The starting design is a 65-residue minibinder that sits against the C-terminal region of phosphoribosylglycinamide formyltransferase from the Bacteroidota/Chlorobiota group.

Target sequence: MKYNLALFASGSGSNVENIFNYYKGHKSISVSSVLTNNKNAYVLKRAKKLNIESFTFDSNNDESQVLSFLLSNNITHIILAGYLKLISPKLIEIYKDKILNIHPSLLPKFGGKGYYGSFVHESVINSNEKYSGITIHLVNKQYDKGKILFQKKIRVNNSDSVESLSNRIHNLEYKFYPHIIEKYILNKL

Starting design: LSAADRAANRARFARFLRENPDFRESLGGGPEAFLLEVLPEPDPDEDTFLLIYPDGDQVILRFRQ

All structures and binding outcomes here are computed predictions, and none has been measured in an assay.

The binder's third strand pairs with a target strand, with backbone hydrogen bonds running from binder Gln58, Ile60 and Arg62 to target Lys153, Gln151 and Leu149, respectively. Alongside, the binder's second helix rests on a target helix carrying Lys175, Phe176, His179 and Ile180. Binder Glu46 and Asp57 form salt bridges with target lysines, and several binder side chains meet the target's terminal Lys188 and Leu189. This design is the current lead at the outset, and each round mutates whichever design then leads.

Round 1 makes Ser26Ala in the binder's second helix. The serine lies against target Lys175 and Phe176, with a backbone hydrogen bond to Lys175 and a hydrogen bond to target His179. With this mutation, predicted binding rises sharply, and the variant becomes the current lead. Alanine keeps the backbone bond and the contact with Phe176 while giving up the bond to His179. It favors a helix more than serine does, and its methyl group probably suits the aromatic neighbor better than a hydroxyl.

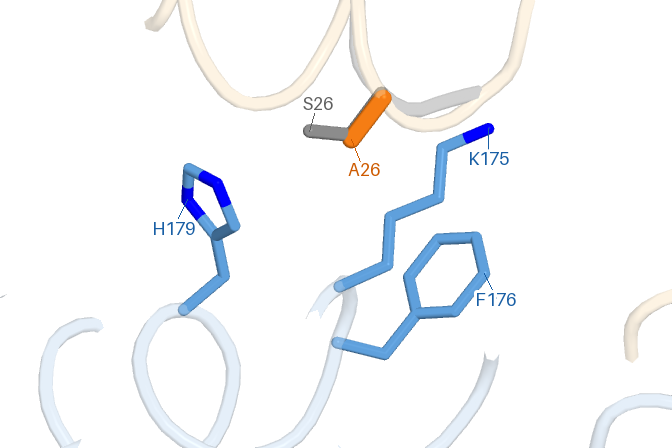
Ser26Ala beside target Lys175, Phe176 and His179, with the old side chain in gray, the new one in orange and target residues in blue. Throughout, dashed lines are the polar contacts of just the one model drawn; the text follows the consensus of the predictions, so the two can differ.

Round 2 makes Phe63Trp in the third strand, where the phenylalanine only grazes target Lys188 and Leu189. The binder with Phe63Trp is predicted to underperform the current lead and is set aside. Tryptophan just reaches Leu189, and a hydrogen bond that the lead makes from binder Asn20 to target Lys188 disappears. The larger ring seems to add bulk without finding useful packing.

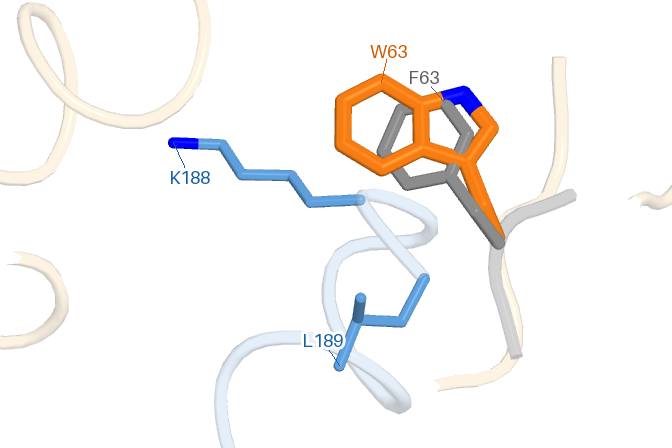
Phe63Trp with target Lys188 and Leu189.

Round 3 makes Leu61Met on the same strand, replacing a leucine that rests against target Phe150 and Leu189. The mutation is likely neutral for binding, so the current lead stands. Methionine keeps the contact with Phe150 but not with Leu189. A flexible hydrophobic chain of similar size appears to be an adequate substitute.

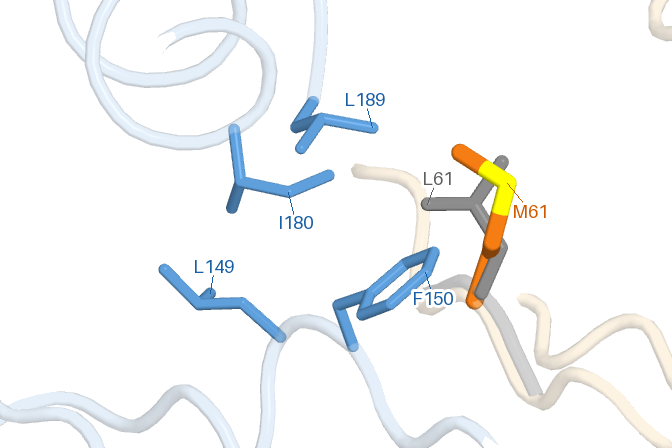
Leu61Met among target Leu149, Phe150, Ile180 and Leu189.

Round 4 makes Phe63Glu, putting an acid in place of the ring that brushes target Lys188 and Leu189. Modelled binding drops, and the mutation is not kept. Glutamate lies against Leu189 and forms no salt bridge with Lys188, while binder Asn20 again loses its bond to that lysine. An unpaired charge beside a hydrophobic side chain may be the cost.

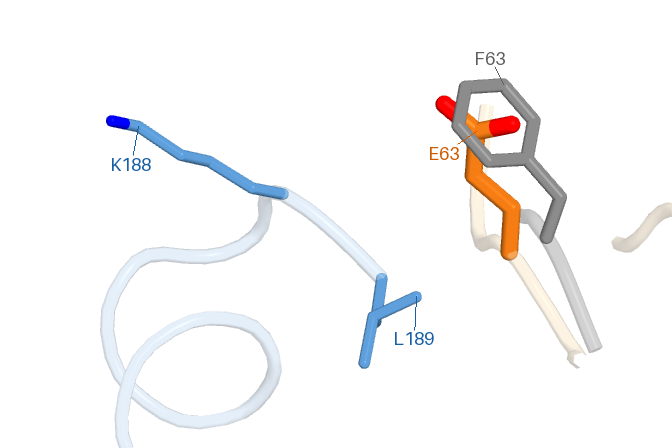
Phe63Glu with target Lys188 and Leu189.

Round 5 makes Leu61Tyr at the binder leucine that contacts target Phe150 and Leu189. This binder is predicted to fall far short of the current lead. Tyrosine keeps Phe150 and reaches target Ile180, but loses Leu189, and the bond from binder Asn20 to target Lys188 goes too. A rigid ring with a polar tip may fit poorly between the target's strand and helix.

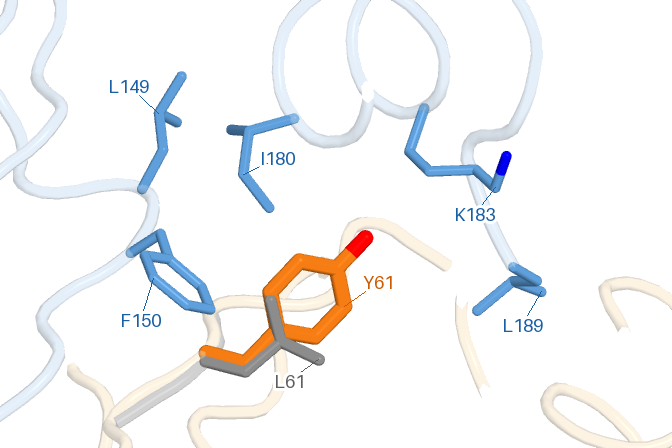
Leu61Tyr among target Leu149, Phe150, Ile180, Lys183 and Leu189.

Round 6 makes Val59Asp in the third strand, where the valine nestles against target Phe150 and Lys152. The mutation is likely very detrimental to binding, and valine stays. The variant cannot be placed reliably on the target, so its contacts are unknown. Aspartate is a poor strand former and would bring a charge next to Phe150, which plausibly outweighs any attraction to the lysine.

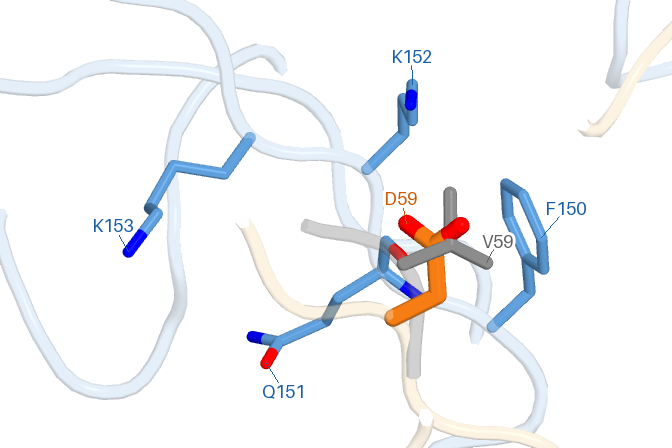
Val59Asp with target Phe150, Gln151, Lys152 and Lys153.

Round 7 makes Leu61Phe, again replacing the leucine that meets target Phe150 and Leu189. Computed binding drops steeply, leaving the lead unchanged. Phenylalanine retains both partners and adds target Ile180, so the contacts alone do not explain the loss. Since tyrosine also fares badly and methionine is tolerated, the shape and rigidity of a ring look more to blame than tyrosine's hydroxyl.

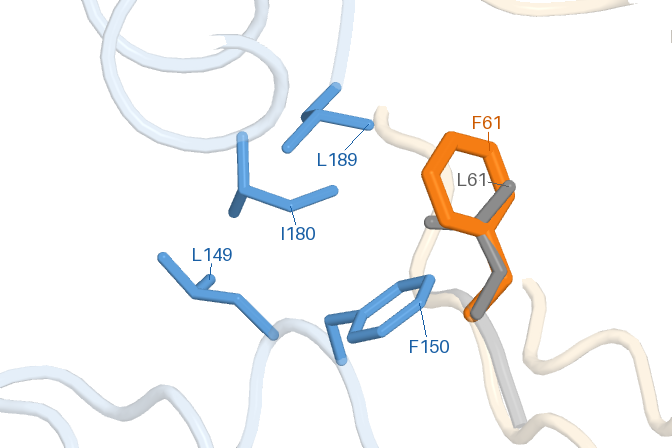
Leu61Phe among target Leu149, Phe150, Ile180 and Leu189.

Round 8 makes Leu27Tyr in the second helix, where the leucine has only glancing contact with target Phe150 and Phe176. The binder with Leu27Tyr is expected to bind far more weakly than the current lead and is dropped. No dependable bound arrangement emerges. The leucine may help seat its helix against the rest of the binder, in a space that cannot take a larger, more polar side chain.

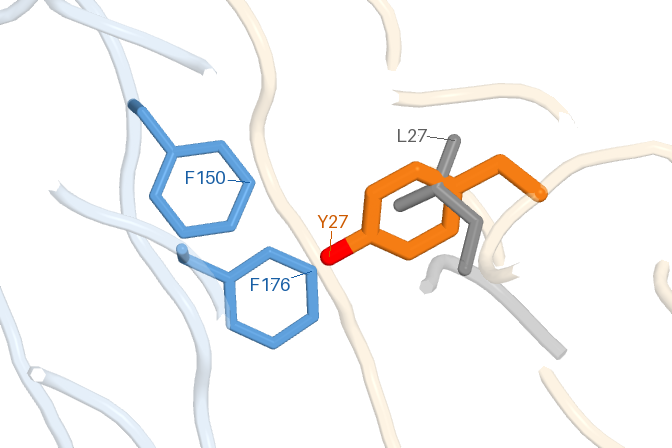
Leu27Tyr, laid onto the earlier design's pose, with target Phe150 and Phe176.

Round 9 makes Arg62Asn in the third strand. The arginine lies along target Lys147 and Leu149, and its backbone pairs with that of Leu149. Relative to the current lead, the mutation is likely neutral for binding, and it is not carried forward. Asparagine preserves the pairing and trades the side-chain packing for a hydrogen bond to Lys147, which suggests that the backbone matters most here.

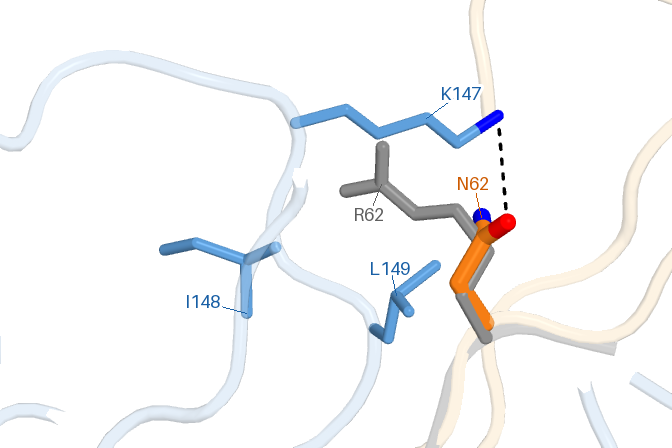
Arg62Asn with target Lys147, Ile148 and Leu149.

Round 10 makes Arg64Lys near the binder's C-terminus, where the arginine sits close to the like charge of target Lys147. Predicted binding stays level, and arginine remains. The lysine makes light contact with Lys147 and target Leu189. Both side chains are long and positive, so the local electrostatics probably change little.

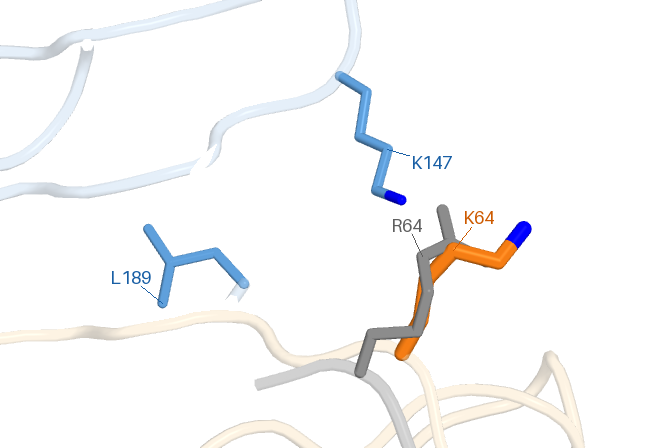
Arg64Lys with target Lys147 and Leu189.

Round 11 makes Leu27Ala, shortening the helix side chain that skims target Phe150 and Phe176. This binder is predicted to trail the current lead by a wide margin, and its position on the target is uncertain. Alanine suits helices well, so the loss more likely comes from missing hydrophobic bulk, perhaps within the binder itself.

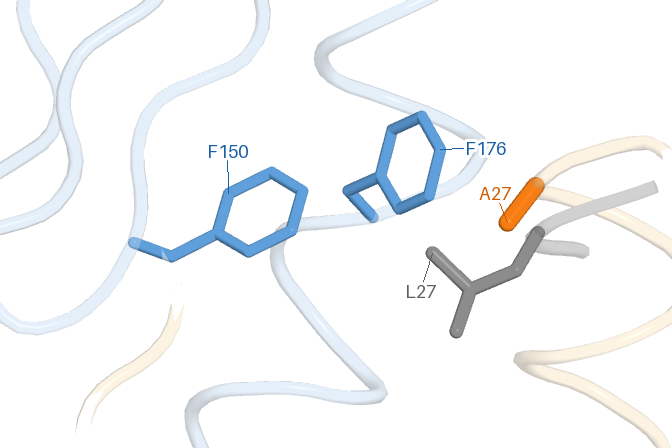
Leu27Ala with target Phe150 and Phe176.

Round 12 makes Asp57Thr early in the third strand. The aspartate forms a salt bridge with target Lys152 and lies against both that lysine and target Ile154. The mutation is likely to harm binding severely and is rejected. Threonine has no salt bridge and only faint contact with target Lys153 and Ile154. Although threonine favors strands, it apparently cannot replace a negative charge on this lysine-rich stretch.

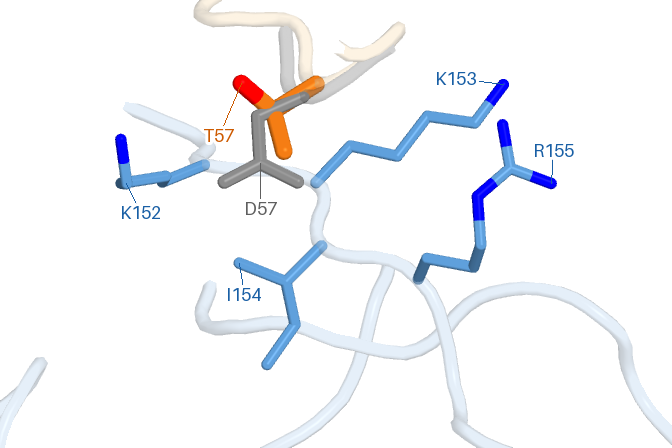
Asp57Thr with target Lys152, Lys153, Ile154 and Arg155.

Round 13 makes Asp5Arg in the first helix, at a position with no persistent target contact. Modelled binding holds steady, and the lead is unchanged. Arginine finds no lasting partner either, and binder Phe16 loses its contact with target Lys188 at no evident cost. The charge reversal is probably too far from the interface to matter.

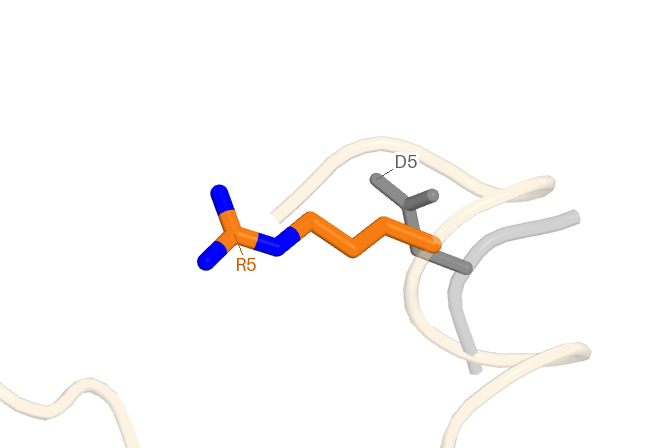
Asp5Arg, with no target residue close enough to be drawn.

Round 14 makes Leu27Val at the leucine on the fringe of target Phe150 and Phe176. The binder with Leu27Val is predicted to underperform the current lead badly, and it yields no trustworthy complex. Valine is hydrophobic, but shorter and less comfortable in a helix. Taken with tyrosine and alanine, this suggests that the position needs leucine's particular size and shape.

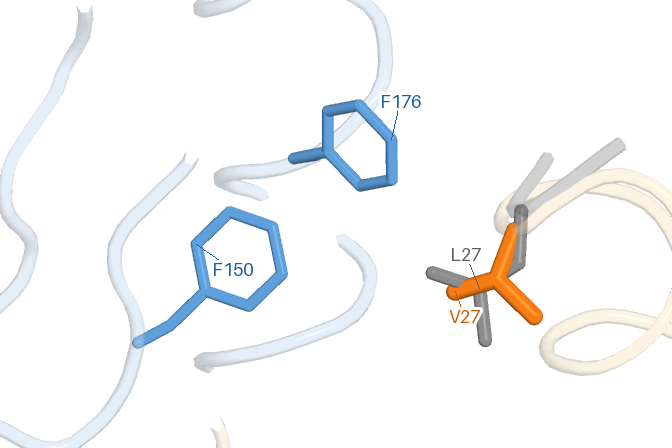
Leu27Val with target Phe150 and Phe176.

Round 15 makes Phe63Thr, replacing the strand's ring that lightly touches target Lys188 and Leu189. The mutation is likely very beneficial for binding, and it joins Ser26Ala in the current lead. Threonine settles against Leu189, and the surrounding contacts shift. Binder Phe16 now meets target Leu189, binder Phe23 meets target Phe150, and binder Arg64 meets target Asn187, while binder Ala26 and Leu61 come away from target Phe176 and Phe150, respectively.

A small, uncharged, strand-favoring residue may let the target's tail sit closer in a way that tryptophan and glutamate do not. The bond from binder Asn20 to target Lys188 is lost here too, so its loss alone is unlikely to explain the earlier setbacks.

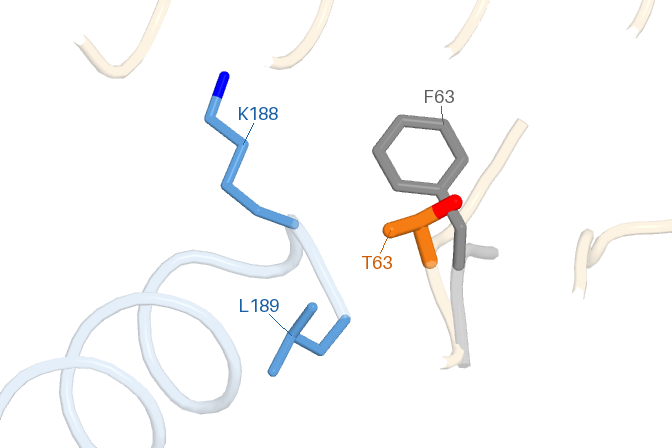
Phe63Thr with target Lys188 and Leu189.

Round 16 makes Glu46His in the second strand, where the glutamate forms a salt bridge with target Lys147. Predicted binding rises, and the variant becomes the current lead. Histidine gives up the salt bridge and only brushes target Leu189. Binder Arg62 gains packing against target Leu149 and loses a hydrogen bond to the backbone of target Ile148, while binder Arg64 shifts its hydrogen bond with target Asn187 to that residue's backbone. The histidine's own contacts do not explain the gain, which may come from these neighboring adjustments.

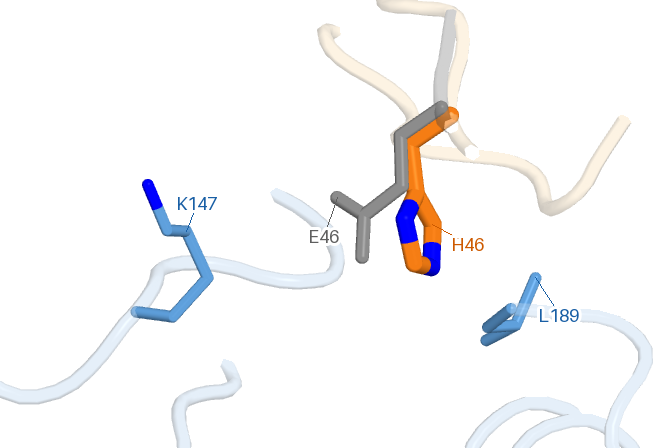
Glu46His with target Lys147 and Leu189.

The best design of the series carries Ser26Ala, Glu46His and Phe63Thr. It is predicted to bind far better than the start, and its interface is modelled with confidence.

Final design: LSAADRAANRARFARFLRENPDFREALGGGPEAFLLEVLPEPDPDHDTFLLIYPDGDQVILRTRQ

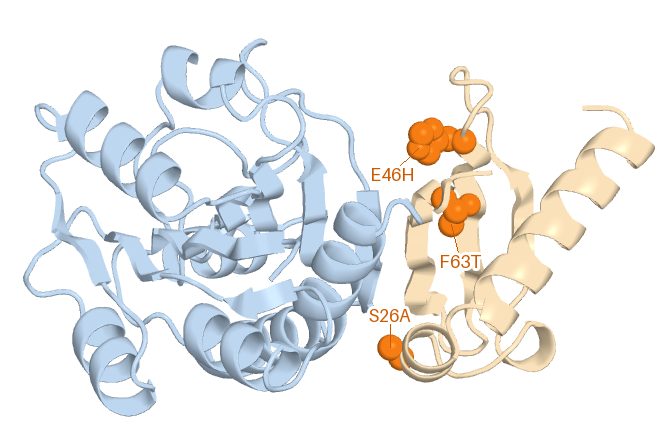
The whole final complex, with the target in pale blue, the binder in pale orange and the side chains of binder Ala26, His46 and Thr63 as orange spheres.

The predictions favor a binder whose strand pairs with target Leu149, Gln151 and Lys153, and in the best design this pairing extends from binder Arg64 to target Lys188. Beside it, binder Val59 and Phe23 cover target Phe150, with Phe23 also resting on target His179 and Ile180, while binder Asn20 bonds to target Lys183. On the binder, the favored side chains are aspartate at 57 near target Lys152, valine at 59, leucine or methionine at 61, and leucine at 27 despite its slight direct contact. Small residues do best at 26 and 63, alanine in the helix and threonine in the strand, and histidine is preferred to glutamate at 46. Binder positions 5, 62 and 64 tolerate the substitutions tried.

The predictions argue against aromatic rings at binder positions 61 and 63, acids at 59 and 63, threonine in place of Asp57, and either enlarging or trimming Leu27. Overall, they favor side chains that fit closely around an intact strand pairing over those that merely add bulk or reach.